A proline at the head of a helix marked the site on this target, a secondary thiamine-phosphate synthase enzyme from a Planctomycetota bacterium. The binder was a nanobody, numbered here sequentially and not by an antibody scheme. Every structure and binding outcome was computed, and nothing was measured.

Target sequence: MIDQSVARSDVQTGLCHIFLQHTSASLLLSENADPAVQVDLEHFMQRIIRDGDPAYRHTSEGPDDMSAHLRSVLTGSFLTLPVVEHRLGLGVWQGVYLWEHRYQGRKRRLVLTIQGEGRTL

Starting nanobody: QVQLQESGGGLVQPGGSLRLSCAASGSTVIPKGMGWYRQVPGKERELVATIFSAGYRMFADSARGRFTISRGNAKNTVYLQMNNLKPEDTAVYYCWSFNTEGGPSLTWGQGTQVTVSS

In silico complex, binder last:
């Protein structure tokens, strides 16, 4: 978990850069208490990016592959978040979420770069 | 109206696994989304994992790489496979289901207790 990695880093105040090493999934800050937000996000994405659209020329890896790339382009592969008091400085209603854009998920790897000021004496 | 029944909770040692299941009844329509949230007493609830009707998924970072969510053959059942369980995973786990047939509706289950301790 990202928050545990921040705690182990000895960084008290700084930044946590999170990079998802994949082009078919996304990282996002999302509402952590209301499932309707997640459903509405997915519904919106389905309206604008369709699996197996005949206009796609990249078809060799199945109908959900090109749509996953498009979703990843729109939503992004990284987050930069504040570190405050050895923790991620998220609001109470915020969570960091992995949005899997393939029908069959794979192990998704994150690279964390944590920089800032550590404990002072 | 849709009703949800959770099962599969219980006591497990750290590093262990549990599989939660949630069966929806009272409708034949496939929900737009189903998933799980958890509540630790005295803390904010957390959406843990979501599966959408098209098969896309969303996971909280706390669950990423340890939990998987899947839909059963009947498509009105979802499973949460929880691996490498930690004491901080101790909570009441609630299933939820969202359907837009006849207007937006969100249904919650009664919850199942998961306890991770030695």
């Amino acid at each position: 978990m990202i928050d545990q990695s921040v705690a182990r880093s000895d960084v008290q105040t700084g930044l946590c850069h999170i990079f998802l090493q994949h082009t078919s999934a996304s990282l996002l800050l999302s509402e952590n208490a209301d499932p309707a937000v997640q459903v509405d996000l997915e519904h919106f994405m389905q309206r604008i990016i369709r699996d197996g659209d005949p206009a796609y020329r990249h078809t060799s890896e199945g109908p959900d592959d090109m749509s996953a790339h498009l979703r990843s382009v729109l939503t992004g592969s990284f987050l930069t978040l504040p570190v405050v008091e050895h923790r991620l400085g998220l609001g109470v209603w915020q969570g960091v979420y992995l949005w899997e854009h393939r029908y069959q998920g794979r192990k998704r790897r994150l690279v964390l770069t944590i920089q800032g000021e550590g404990r002072t004496l | 109206q849709v009703q949800l029944q959770e099962s599969g909770g219980g006591l497990v040692q750290p590093g262990g696994s549990l599989r939660l299941s949630c069966a929806a009844s009272g409708s034949t329509v496939i929900p737009k989304g189903m998933g799980w949230y958890r509540q630790v007493p005295g803390k904010e609830r957390e959406l843990v994992a979501t599966i959408f009707s098209a098969g896309y998924r969303m996971f909280a970072d706390s669950a990423r790489g340890r939990f998987t969510i899947s839909r059963g053959n009947a498509k009105n059942t979802v499973y949460l496979q929880m691996n490498n369980l930690k004491p901080e995973d101790t909570a009441v786990y609630y299933c939820w289901s969202f359907n837009t047939e006849g207007g937006p509706s969100l249904t919650w289950g009664q919850g199942t207790q998961v306890t991770v301790s030695s």

The nanobody's CDR3 and framework Trp108 lay against that proline, target Pro35. CDR2 touched target Gln38, Val39 and Glu42 along the same helix, and paired backbones with the strand carrying target Leu98 and Glu100. Each design was built on the current lead and judged against it, and its swaps were kept only if it took the lead.

The p.Gly33Pro + p.Leu106Ile variant was predicted to bind far more avidly than the starting nanobody, and became the current lead. In CDR1, Pro33 rested on target Val39, which glycine had only grazed. In CDR3, Ile106 kept leucine's contact with target Pro35 and added target Ala36. Better nonpolar cover of the helix, or a stiffer CDR1, may have outweighed a few contacts lost elsewhere.

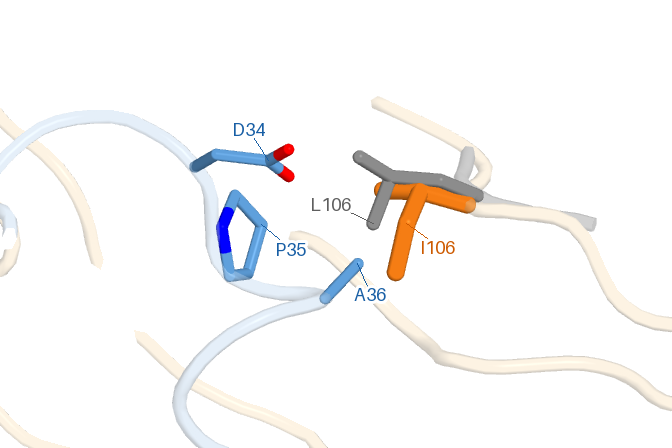
The p.Leu106Ile swap, old side chain gray and new orange, beside target Asp34, Pro35 and Ala36 in blue. These views use one predicted model apiece and draw its polar contacts as dashes; the text follows the consensus of the predictions, so the two can differ.

The p.Phe98Leu + p.Ile106Leu variant was expected to leave the binder far less able to bind. Both CDR3 positions had faced the helix, Phe98 at target Val39 and Ile106 at target Pro35 and Ala36. The variant could not be placed reliably, so its own contacts were unknown.

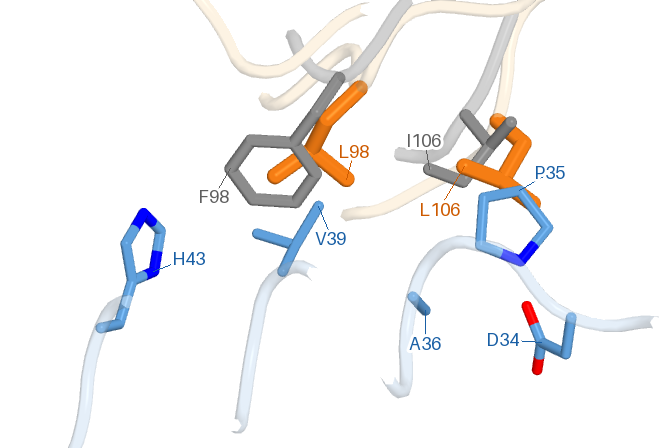
The p.Phe98Leu + p.Ile106Leu swaps, overlaid on the earlier pose, near target Pro35, Ala36 and Val39.

Swapping in p.Tyr56Phe + p.Phe59Ile made a stronger predicted binder and the new current lead. In CDR2, Phe56 gave up tyrosine's hydrogen bond to target Asp51 but still lay against target Glu42, Arg71 and His101 to Tyr103. Ile59 kept the backbone bond to target Leu98, and its β-branched shape may have suited strand pairing. Binder Met58 also traded target Tyr97 for Leu41. Neither swap could be credited alone.

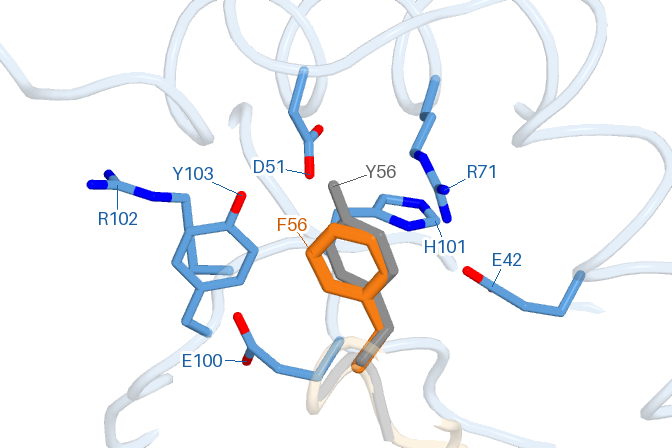
The p.Tyr56Phe swap among target Glu42, Asp51, Arg71 and Tyr103.

The modelled effect of p.Phe52Tyr + p.Phe98Val on binding was a large reduction. In CDR2, Tyr52 retained phenylalanine's contacts with target Gln38 and Glu42, adding a hydrogen bond to Gln38 and a contact with target Trp99. The smaller Val98 still touched target Val39 but lost target His43. The added hydrogen bond did not rescue the pair.

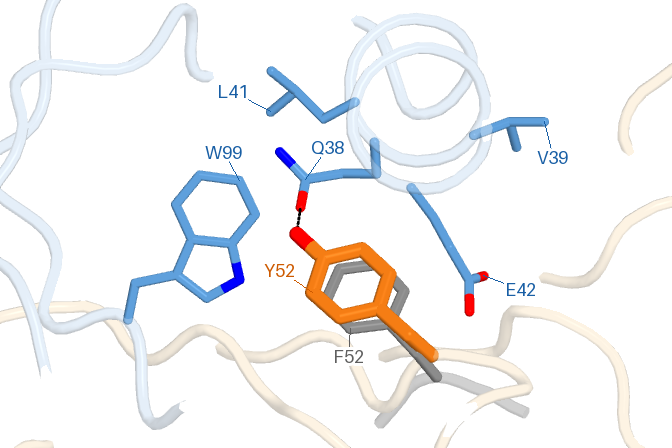
The p.Phe52Tyr swap beside target Gln38, Glu42 and Trp99.

According to the prediction, p.Phe52Tyr + p.Phe56Gly made the binder worse at holding the target. Tyr52 bonded to the backbone of target Gln38, while Gly56 lost the ring's broad contacts and only skimmed target Glu100, Arg102 and Tyr103. Either the added hydroxyl or the missing ring could have been responsible.

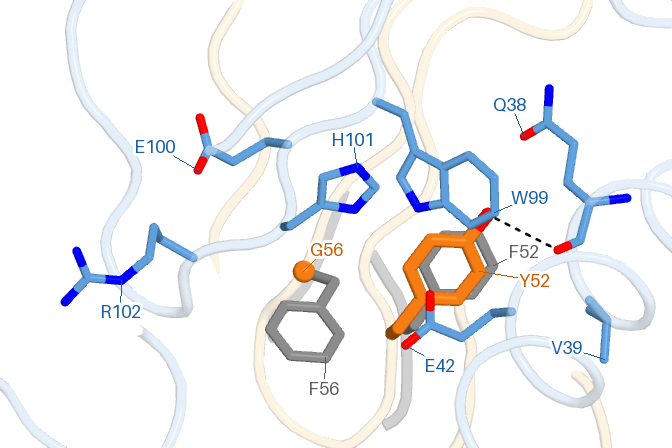
The p.Phe52Tyr + p.Phe56Gly swaps near target Gln38, Glu42, His101 and Arg102.

For predicted binding, p.Phe52Ser + p.Phe98Leu was very harmful. It removed two rings from the helix, one covering target Gln38 and Glu42 and the other target Val39 and His43. No dependable complex emerged, perhaps because the smaller side chains covered too little surface.

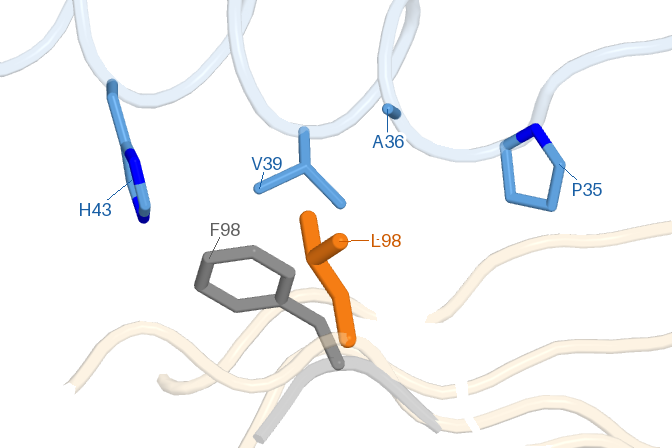
The p.Phe98Leu swap, overlaid on the earlier pose, near target Val39 and His43.

The p.Pro33Gly + p.Ile106Leu variant was predicted to bind far less avidly than the current lead, and its placement was uncertain. In the lead, Pro33 only brushed target Val39, while Ile106 met target Pro35 and Ala36. Such modest contacts hardly explained the drop, though glycine may have loosened CDR1.

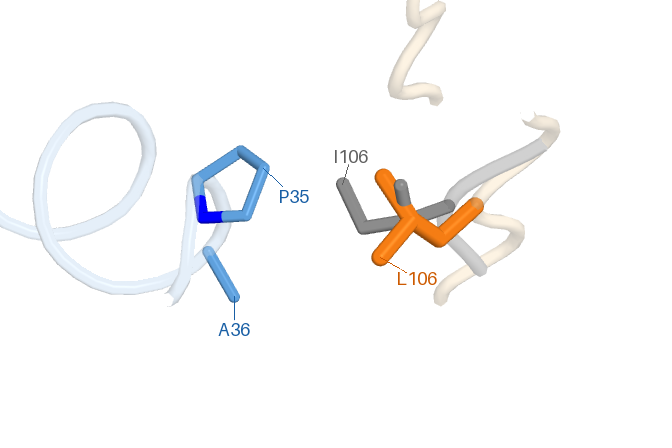
The p.Ile106Leu swap, overlaid on the earlier pose, beside target Pro35 and Ala36.

The p.Thr50Ser + p.Phe52Thr variant was expected to leave the binder much less able to bind. Both CDR2 residues had engaged target Gln38, Thr50 by a hydrogen bond and Phe52 with its ring. Serine kept a hydroxyl, but threonine offered little of the ring's surface, and the model found no convincing arrangement.

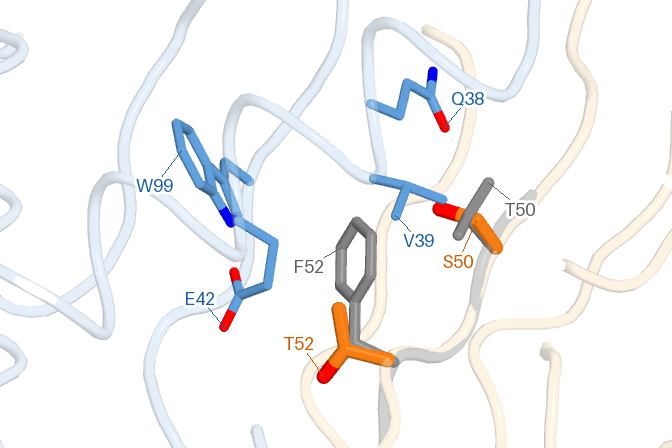
The p.Thr50Ser + p.Phe52Thr swaps, overlaid on the earlier pose, near target Gln38 and Glu42.

Swapping in p.Phe52Tyr + p.Ile106Leu gave a much weaker predicted binder. Tyr52 again bonded to the backbone of target Gln38, while Leu106 kept target Pro35 but lost target Ala36. Tyr52 had now accompanied three different partners downward, suggesting that its hydroxyl cost more to bury than its bond repaid.

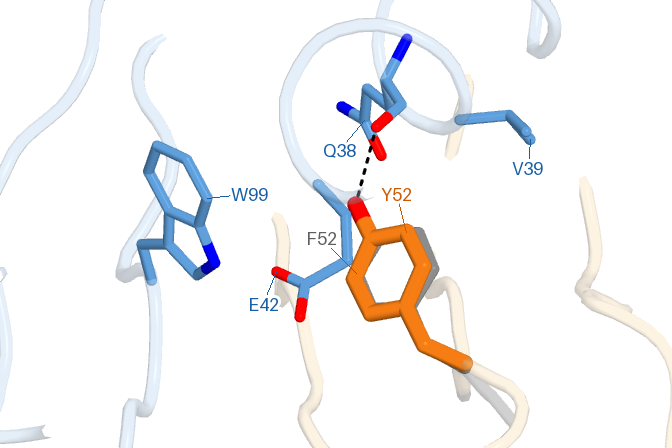
The p.Phe52Tyr swap beside target Gln38, Val39 and Glu42.

The computed effect of p.Gly55Ser + p.Ile59Val on binding was a steep reduction, with no trustworthy pose. Gly55 in CDR2 had scarcely met target Arg102 and Tyr103, and valine could in principle keep Ile59's backbone bond to target Leu98. The contacts offered no explanation, although the loop may have needed glycine's backbone freedom.

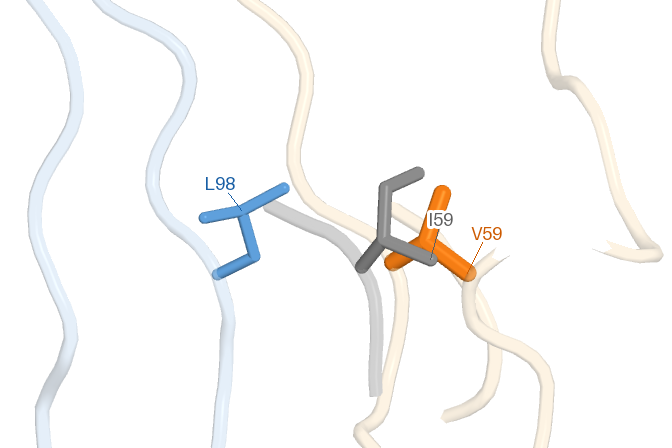
The p.Ile59Val swap, overlaid on the earlier pose, beside target Leu98.

According to the prediction, p.Met58Asn + p.Ile106Tyr made the binder far worse at holding the target. Met58 had nestled among target Leu28, Gln38, Leu41 and Trp99, a largely hydrophobic patch seemingly ill suited to short, polar asparagine. Tyrosine might also have crowded target Pro35 and Ala36, but no reliable structure was obtained to check either idea.

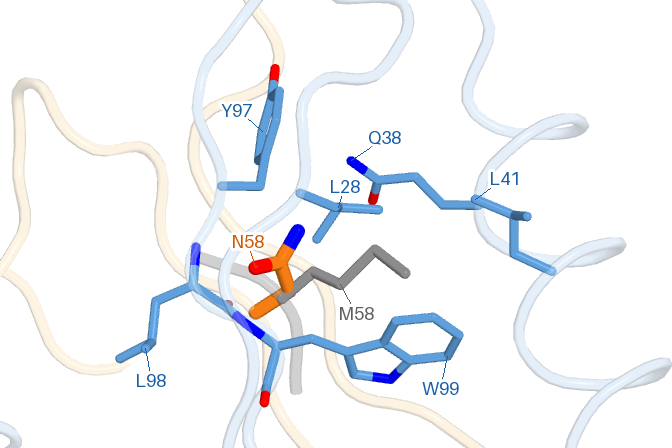
The p.Met58Asn swap, overlaid on the earlier pose, among target Leu28, Leu41 and Trp99.

For modelled binding, p.Phe52Trp + p.Arg57Asn was severely harmful, leaving the pose unresolved. Arg57 in CDR2 had paired backbones with target Glu100 and bonded to the backbone of target Tyr103 and Gln104, a reach asparagine lacked. Tryptophan may have been too bulky for the space by target Gln38 and Glu42.

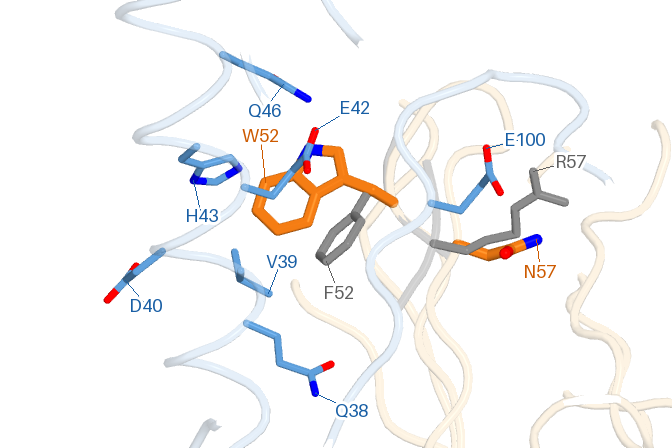
The p.Phe52Trp + p.Arg57Asn swaps, overlaid on the earlier pose, near target Gln38, Glu42 and Glu100.

The p.Pro33Glu + p.Thr50His variant was predicted to bind much less avidly than the current lead. It replaced the proline near nonpolar target Val39 with a charge, and the threonine bonded to target Gln38 with a larger ring. Either could have disturbed the fit, which the model left unsettled.

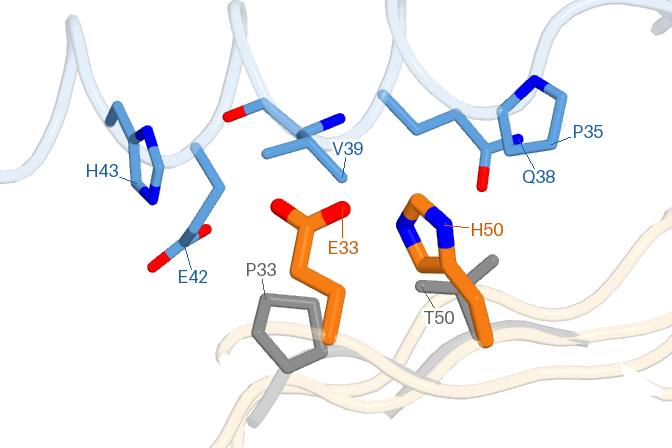
The p.Pro33Glu + p.Thr50His swaps, overlaid on the earlier pose, near target Gln38 and Val39.

The p.Arg57His + p.Ile59Leu variant was expected to leave the binder far less able to bind, and yielded no credible complex. Both positions had paired with the target strand, at Glu100 and Leu98 respectively. Backbone bonds need no particular side chain, so the loss of arginine's reach or isoleucine's shape was a plausible cause.

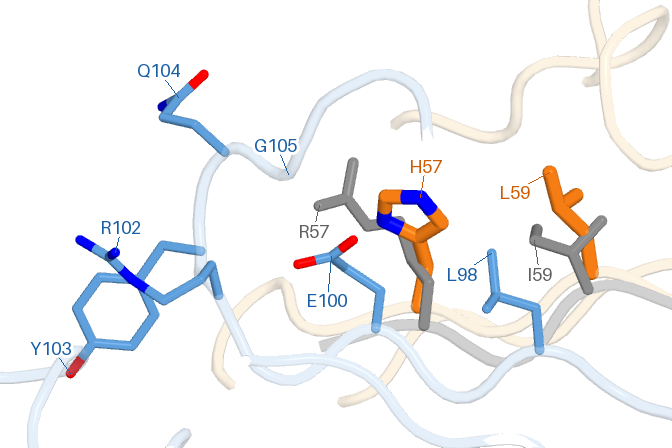
The p.Arg57His + p.Ile59Leu swaps, overlaid on the earlier pose, near target Leu98, Glu100 and Tyr103.

Swapping in p.Phe52Gln + p.Phe98Tyr produced a far weaker predicted binder. Gln52 bonded to the backbone of target Gln38 and still touched target Glu42, but lost the ring's packing on Gln38. Tyr98 kept target Val39 and lost target His43. Polar groups again appeared a poor exchange for nonpolar contact on this helix.

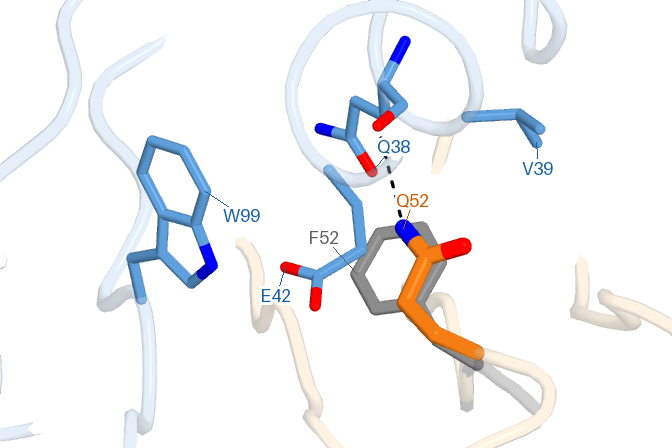
The p.Phe52Gln swap beside target Gln38, Val39 and Glu42.

The predicted effect of p.Phe52Leu + p.Arg57Pro on binding was a large reduction. Leucine offered target Gln38 and Glu42 less surface than phenylalanine. Proline, with neither a backbone NH nor a long side chain, probably disrupted the bonds to target Glu100, Tyr103 and Gln104, though the pose was too doubtful to tell.

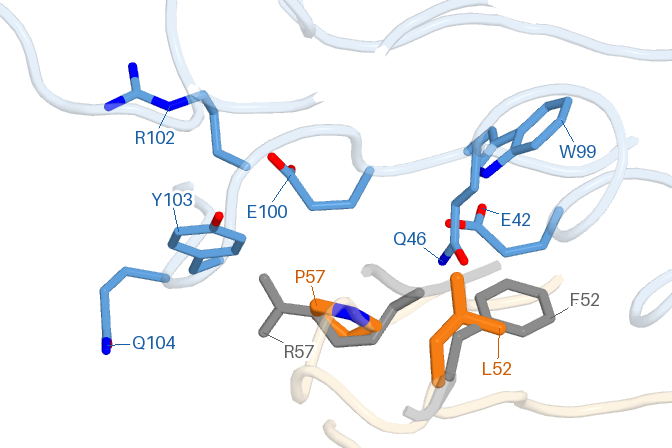
The p.Phe52Leu + p.Arg57Pro swaps, overlaid on the earlier pose, near target Glu42, Glu100 and Tyr103.

According to the prediction, p.Phe56Tyr + p.Arg57Lys made the binder much worse at holding the target, with no secure placement. Tyr56 had been accommodated near target Asp51 in earlier leads, so suspicion fell on Lys57. It kept the charge but lacked arginine's several hydrogen-bond donors spread across a flat group, which may have mattered at target Tyr103 and Gln104.

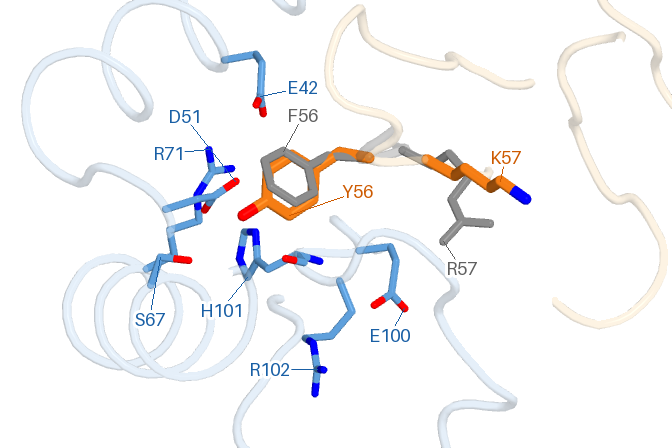
The p.Phe56Tyr + p.Arg57Lys swaps, overlaid on the earlier pose, near target Asp51, Arg71 and Glu100.

For predicted binding, p.Phe56Gly + p.Ile106Leu was beneficial, and this design became the current lead. Gly56 shed the ring's contacts, and Leu106 kept target Pro35 without Ala36. Binder Met58 shifted from target Leu41 back to Tyr97. The contacts did not explain the gain, though glycine may have eased the CDR2 turn. Both swaps had appeared in poorer designs, which now pointed toward their partners there: Tyr52, Leu98 and Gly33 of the binder.

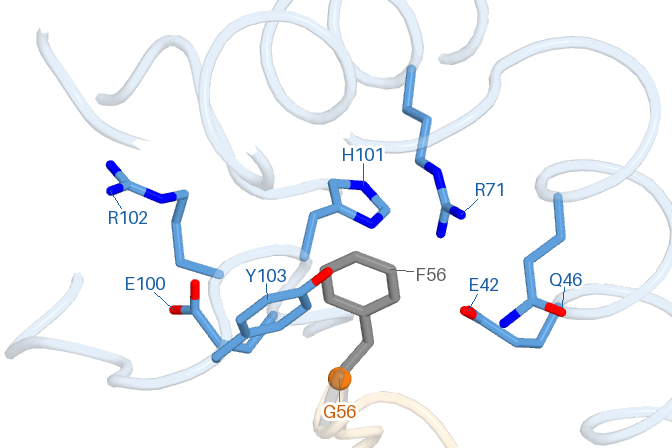
The p.Phe56Gly swap near target Glu42, Arg71, Arg102 and Tyr103.

That design was the best overall, with a confidently modelled interface and far better predicted binding than the start. Its net changes were p.Gly33Pro + p.Tyr56Gly + p.Phe59Ile.

Final nanobody: QVQLQESGGGLVQPGGSLRLSCAASGSTVIPKPMGWYRQVPGKERELVATIFSAGGRMIADSARGRFTISRGNAKNTVYLQMNNLKPEDTAVYYCWSFNTEGGPSLTWGQGTQVTVSS

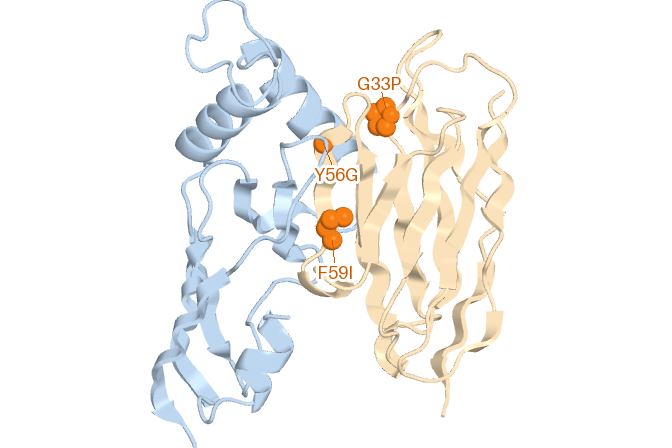
The whole final complex, target pale blue and binder pale orange, with side chains that differ from the start as orange spheres.

The predictions favored nonpolar cover of the target helix: binder Pro33 and Phe98 at Val39, Phe52 across Gln38 and Glu42, and leucine or isoleucine at binder position 106 against Pro35, with binder Thr50 hydrogen-bonding to Gln38. Along the target strand they favored a long hydrophobic Met58 by Leu28 and Trp99, Ile59 paired with Leu98, and Arg57 paired with Glu100 and reaching the Tyr103 backbone. Binder position 56 needed no ring. Framework Leu47 and Asp61 added backbone bonds to target Asn32 and Val96 but were never varied.

The swaps to avoid were replacements of binder Phe52, Phe98 or Arg57, since every design carrying one was predicted to bind worse, even when it gained a hydrogen bond. Replacing Pro33, Thr50, Gly55, Met58 or Ile59 also went with large predicted losses, on thinner evidence. All swaps came in pairs, so each single-position preference remained an inference.